Shaping a small binder for universal stress protein F

The target is bacterial universal stress protein F, with this sequence: MFHDILVPLDLEDPKIWSRALDAAVILARTFDAKLHLLTVLPEFGLPSVAQYFPPDYEEKRRREARMGLETVAKTRLPDDVRFDLIVGEGTVWREILRVAEERRCDLVVMGSHVPGLRDYVLGANATRVAQRARSSVMIVRSEKAA

The starting design is a minibinder of 69 residues: DDDDDEELRRRRLRRAARVAAALVRALRSQSGSPSLSATAITSASSGSATFIIEEDGDPDAIFILRIPD

The site has two parts. One is a helical face of the target carrying A23, I26, L27, T30 and F31, with M1 and F2 nearby. The other is a target strand running from S136 to R141. The binder lays its first helix against the first part, using V19, A22, L23, A26, L27 and Q30, and its third strand along the second. All the structures and binding effects here come from computation, and only experiments could confirm them.

We begin by changing the binder's L to K at position 27 and I to T at position 64. Predicted binding is weaker, and the model cannot place the binder reliably. Binder L27 had rested against the target's A23, I26 and L27, a greasy patch where a charged lysine would probably be uncomfortable. I64 only grazed the target strand, but with both changed together we cannot divide the blame.

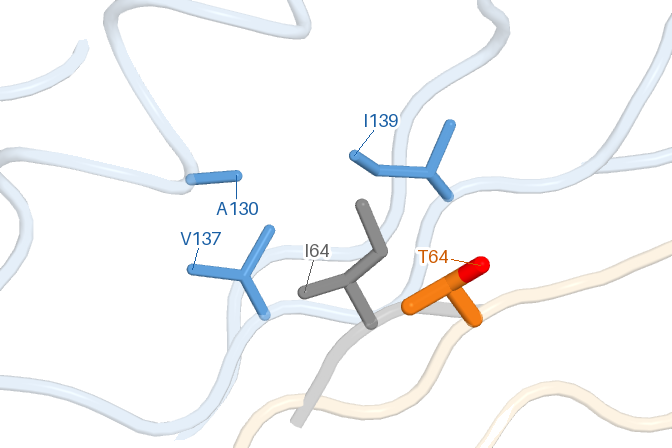
I to T at binder position 64 near target A130, V137 and I139, with the old side chain gray, the new one orange and target residues blue. Here and below, any dashes link polar atoms that lie close in one sampled model; only those that persist from model to model count as bonds in the text.

Next come Q to Y at position 30 and I to L at position 64. This design scores about level with the start. The tyrosine leans on target I26, just as the glutamine did. Binder L64 now packs against target I139 and forms a backbone hydrogen bond with it, and binder A22 reaches target F31. These added contacts bring no clear benefit, so we keep the starting design.

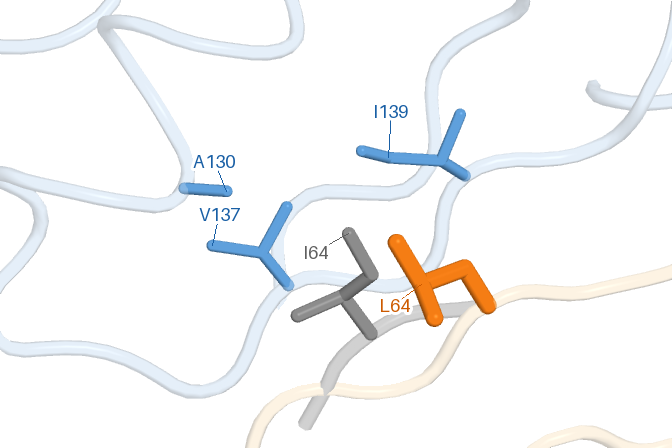
I to L at binder position 64, beside target A130, V137 and I139.

With I to F at position 62 and L to Y at position 65, the design is expected to be a weaker binder. Both original residues sit on the binder's third strand and only brush the target, I62 near I139 to R141 and L65 near S136 and V137. The new design has no dependable pose. Aromatic rings may be awkward to fit along this strand, though that is an inference.

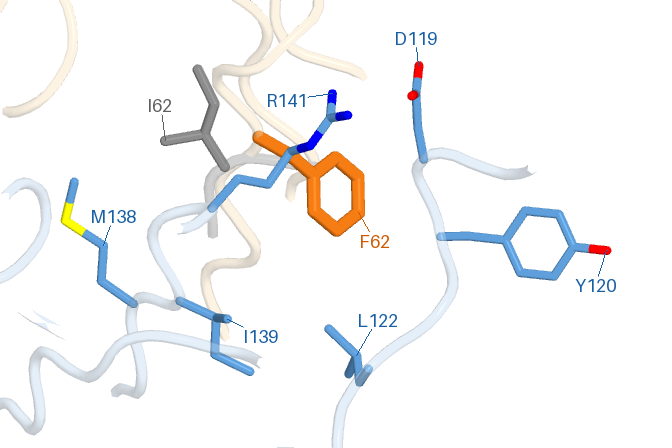
I to F at binder position 62, with target residues including Y120, I139 and R141.

Now take A to E at position 26 and D to N at position 58. Predicted binding weakens, and the placement is again uncertain. Binder A26 had sat against target T30, while D58 lies in a loop with no lasting contact. A plausible reading is that glutamate is too long, or too charged, for the spot the alanine occupied.

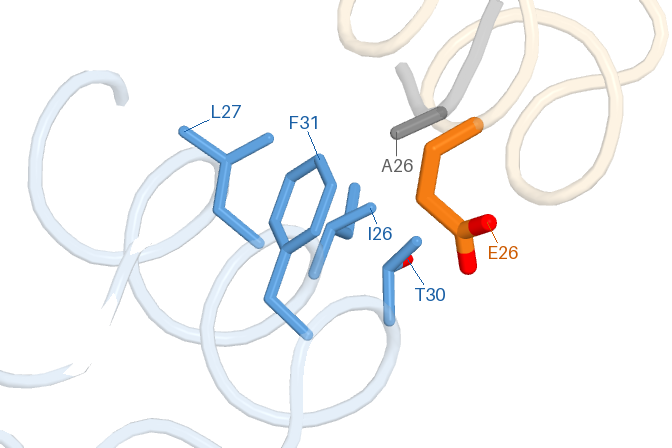
A to E at binder position 26, laid onto the earlier design's pose, near target I26, L27, T30 and F31.

Changing A to L at position 61 and P to E at position 68 leaves predicted binding essentially unchanged. The binder shifts, and its L61 packs against target M138 and V140, while position 68 gives up a faint touch on target R134. Binder E55 and D60 form salt bridges with target K144 and R19, and D60 adds a backbone bond to target R141. The contacts do not explain the lack of gain, and we stay with the start.

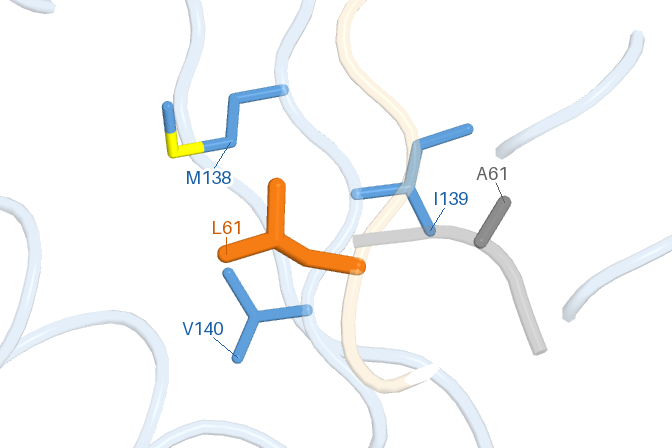
A to L at binder position 61, with the old binder laid onto the new pose, near target M138, I139 and V140.

The next design has L to Q at position 23 and I to K at position 62. It scores below the start, and no trustworthy pose emerges. Binder L23 had packed against target F2 and L27, so glutamine brings a polar amide to a hydrophobic surface. Lysine at 62 puts a positive charge near target R141. Either could be responsible.

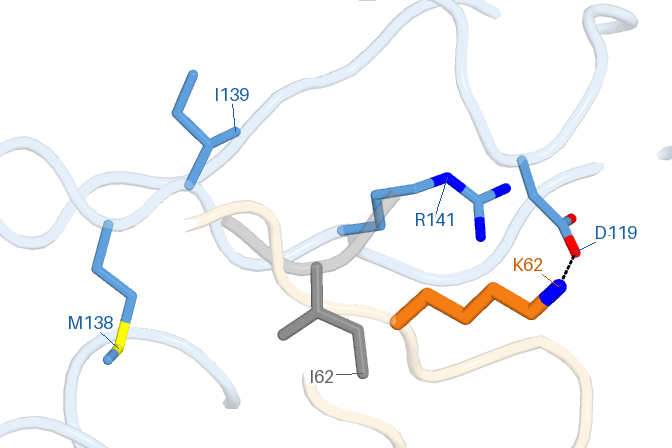
I to K at binder position 62, near target D119, M138, I139 and R141.

Then we try S to M at position 31 and I to L at position 62, and predicted binding is stronger. The serine made no steady contact, whereas the longer methionine reaches from the binder's helix to target I26. Binder L62 packs against target L117. Elsewhere, binder A22 meets target F31, and the backbones of binder P59 and D60 hydrogen bond to target R141 and R19. Better hydrophobic coverage at both parts of the site may be the reason. This becomes the best design so far, and both substitutions carry forward.

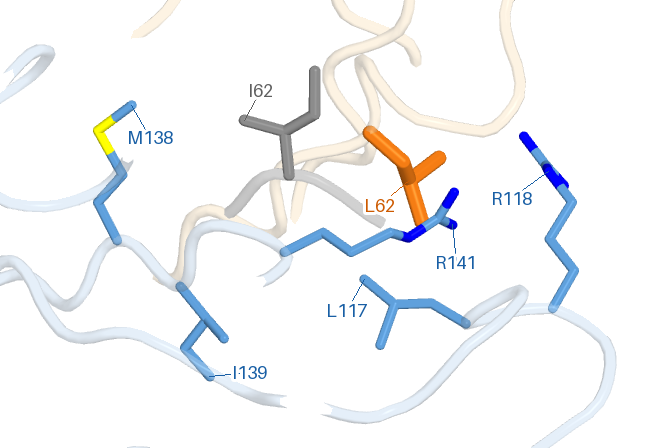
I to L at binder position 62, with target residues including L117, M138 and R141.

On that background, L to V at position 23 and P to T at position 59 give a design expected to be a much stronger binder. The smaller valine keeps target F2 but lets go of target L27, and the threonine loses the proline's backbone bond to target R141. Binder D60 also loses its links to target R19 and K144, and binder L62 leaves target L117. Perhaps the helix seats more easily or the loop relaxes, but these losses do not account for so large a gain. We keep both substitutions.

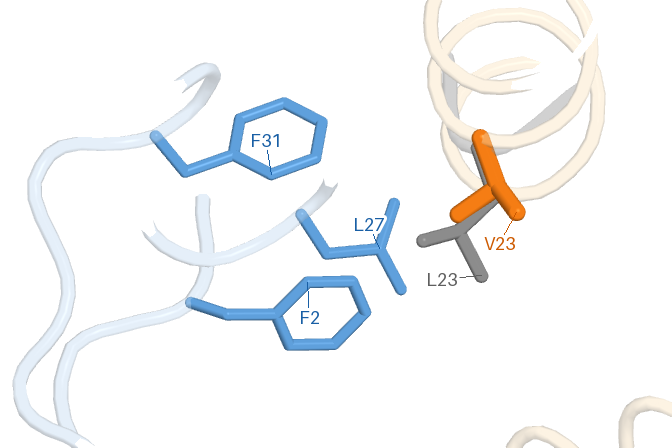
L to V at binder position 23, beside target F2, L27 and F31.

Next are V to I at position 19 and A to V at position 49. The design scores above the best design so far. Binder V19 touched target M1 and F2, and the isoleucine here touches only F2. Position 49, on the binder's second strand, stays off the target. Isoleucine might fit the phenylalanine better, and valine generally favors strands, but the contacts settle neither idea. Both are carried forward.

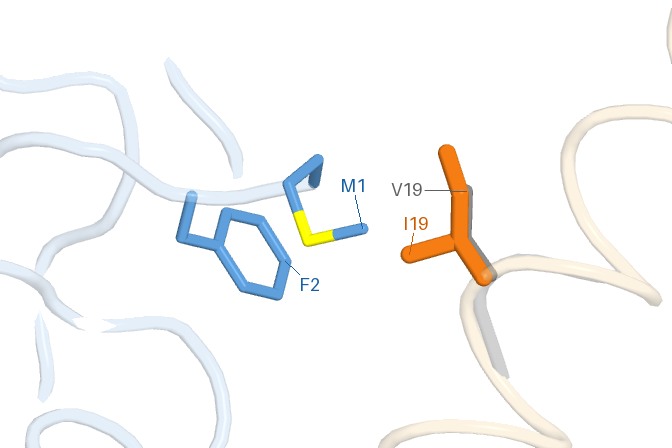
V to I at binder position 19, beside target M1 and F2.

With L to Y at position 62 and P to G at position 68, predicted binding is weaker. In the best design so far, binder L62 both packs against target R141 and pairs with its backbone, and the tyrosine keeps only the packing. Binder P68 rested on target S135 and S136, whereas glycine offers a backbone hydrogen bond to S136. Binder I64 gains packing on target I139, but binder L27 loses target L27, and binder D60 loses target G116 and L117. A bulky ring and a floppier tail may loosen the strand, and we keep neither.

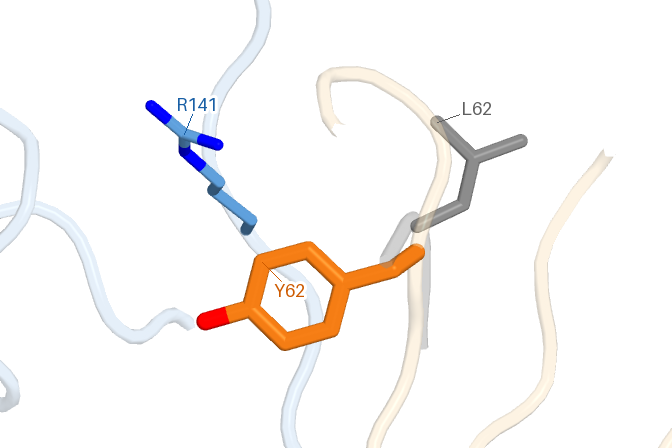
L to Y at binder position 62, beside target R141.

Substituting I to R at position 52 and F to I at position 63 makes little difference to predicted binding. The arginine hydrogen bonds to target Y120, where the isoleucine had packed. At binder position 63, isoleucine keeps target M138 but loses V140. The pose shifts, and binder D60 trades target G116 and L117 for R19 and R141. Gains and losses may roughly cancel, and the best design so far stands.

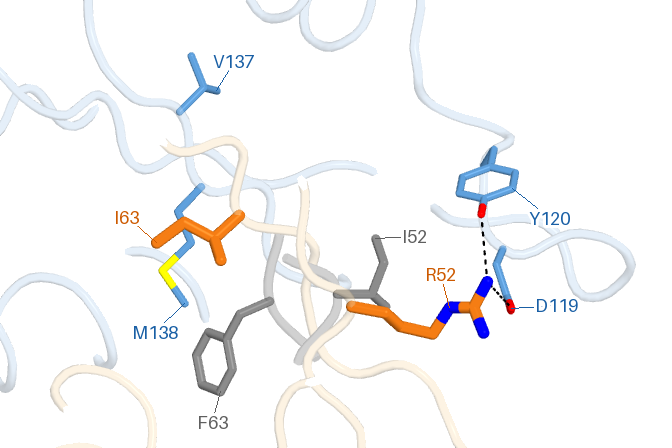
F to I at binder position 63 and I to R at position 52, with the old binder laid onto the new pose, near target D119, Y120, V137 and M138.

Now consider I to Q at position 41 and E to D at position 54. This design scores below the best design so far. The glutamine, on the binder's first strand, just skims target Y120, where the isoleucine had no steady contact. Binder E54 had a salt bridge with target R118, which the shorter aspartate does not make. The binder shifts, gaining some packing through V23 and T59, while its D60 loses target G116 to R118. A looser hold on that loop could explain the drop.

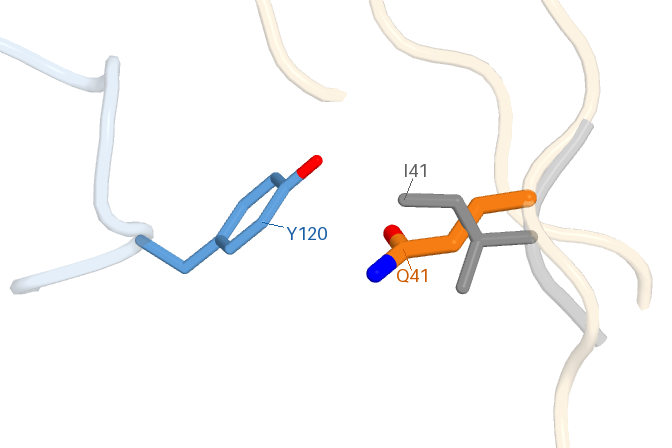
I to Q at binder position 41, near target Y120.

The pairing of I to L at position 64 and R to W at position 66 is expected to bind more weakly. Both positions keep their backbone bonds to the target strand. The leucine retains target Y120 but loses L117. The tryptophan spreads over target L122, A130 and I139, yet gives up the arginine's hydrogen bond to the backbone of A130. Binder D60 also loses bonds to target L117 and R118. The extra packing apparently does not repay these losses.

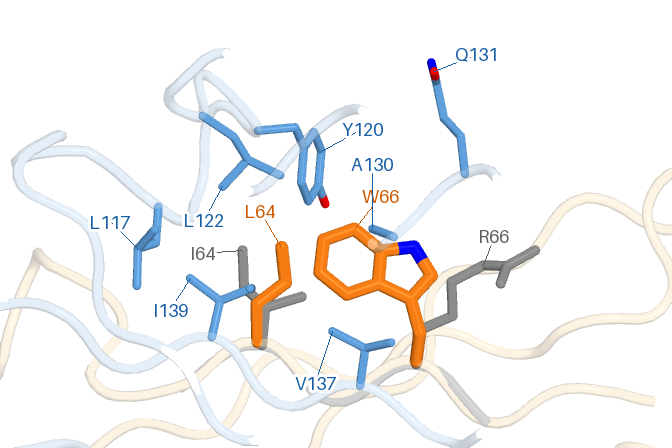
R to W at binder position 66 and I to L at position 64, with target residues including L117, Y120, L122, A130 and I139.

For Q to H at position 30 and A to K at position 61, predicted binding is stronger. The histidine lies against target I26, as the glutamine did, while the lysine drops the alanine's contact with target L117. Binder T59 gains a backbone hydrogen bond to target R141, although binder L27 loses target L27, and binder D60 loses target G116 and L117. A flat ring may suit I26, but tyrosine there brought no clear gain in its own pairing, so the cause remains open. This is the new best design so far, with both substitutions kept.

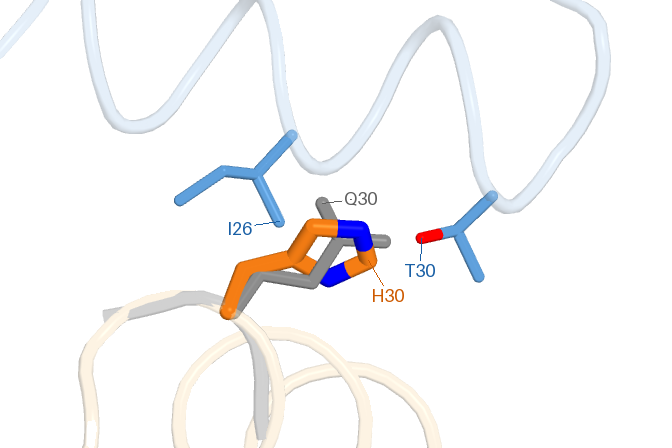
Q to H at binder position 30, beside target I26 and T30.

With A to L at position 26 and L to I at position 65, the design scores far below the best design so far. The new leucine touches target I26 as well as T30, but the binder adopts a different pose, and its I65 loses the contact that L65 had with target M138. As with glutamate earlier, position 26 may lack room for a larger side chain. The altered branching at 65 could matter too.

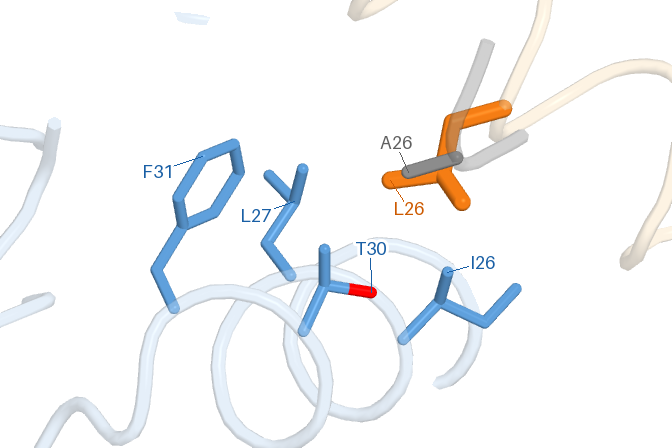
A to L at binder position 26, near target I26, L27, T30 and F31.

Changing E to R at position 54 and L to F at position 65 gives weaker predicted binding. By this stage binder E54 has no steady target contact, and the arginine finds none either. The phenylalanine keeps target M138 and adds F2, so lost contacts are not the explanation. The ring may fit less comfortably, or the reversed charge may be unfavorable.

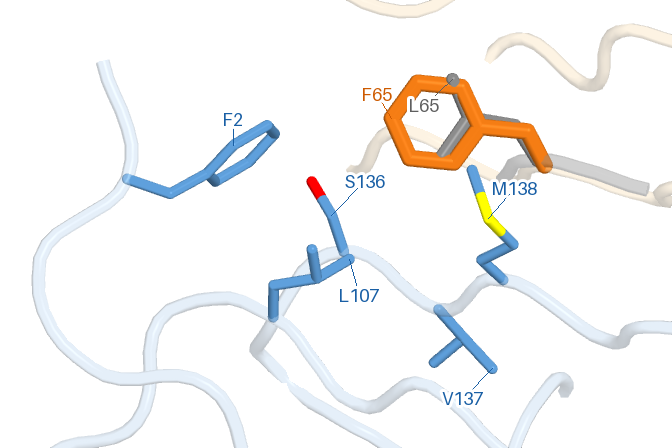
L to F at binder position 65, with target residues including F2, L107 and M138.

With I to L at position 64 and L to M at position 65, predicted binding is much weaker. Binder L64 keeps its backbone bond to target I139 but loses Y120. The methionine contacts target F2 instead of M138, and binder M31 comes away from target I26. Leucine at 64 was part of a neutral pair earlier, which casts some suspicion on position 65, although the background has since changed.

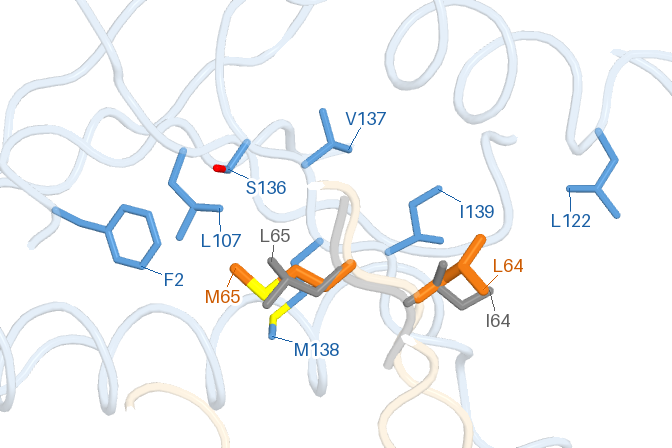
I to L at binder position 64 and L to M at position 65, with target residues including F2, M138 and I139.

The best design overall is therefore the one that introduced H30 and K61, and it also carries I19, V23, M31, V49, T59 and L62. It scores far above the start, and its interface is predicted with confidence. Here is its sequence: DDDDDEELRRRRLRRAARIAAAVVRALRSHMGSPSLSATAITSASSGSVTFIIEEDGDTDKLFILRIPD

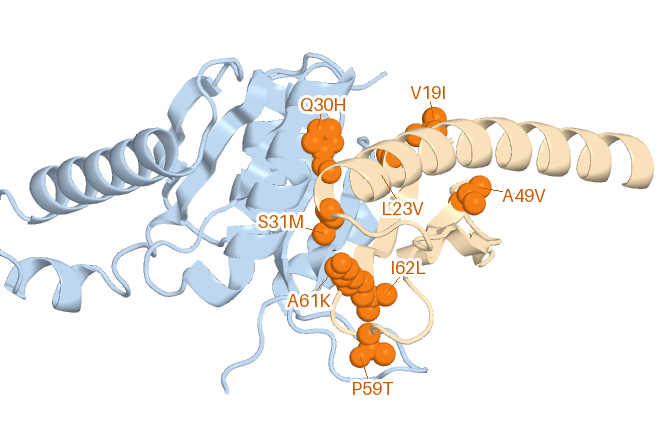
The whole final complex, with the target pale blue, the binder pale orange and the side chains that differ from the start as orange spheres.

So what does this target want? Substitutions came in pairs, so preferences at single positions are inferences. On the binder's helix, the predictions favor a hydrophobic face of modest side chains: I19, A22 and V23 against the target's M1, F2 and F31, a small A26 against target T30, and L27 against target A23 and I26. Binder H30 and M31 complete the cover over target I26.

On the third strand, they favor backbone pairing from binder L62, I64 and R66 to target R141, I139 and V137. Binder F63 and L65 cover target M138, I64 and I52 meet target Y120, R66 hydrogen bonds to the backbone of target A130, and P68 rests on target S135 and S136. Leucine looks especially worth keeping at 65, since every design that replaced it scored lower.

The predictions argue against polar or charged side chains at binder positions 23 and 27, larger ones at 26, aromatic rings or lysine at 62, and tryptophan at 66. They favor a good fit over sheer bulk, since added contacts often came without stronger predicted binding.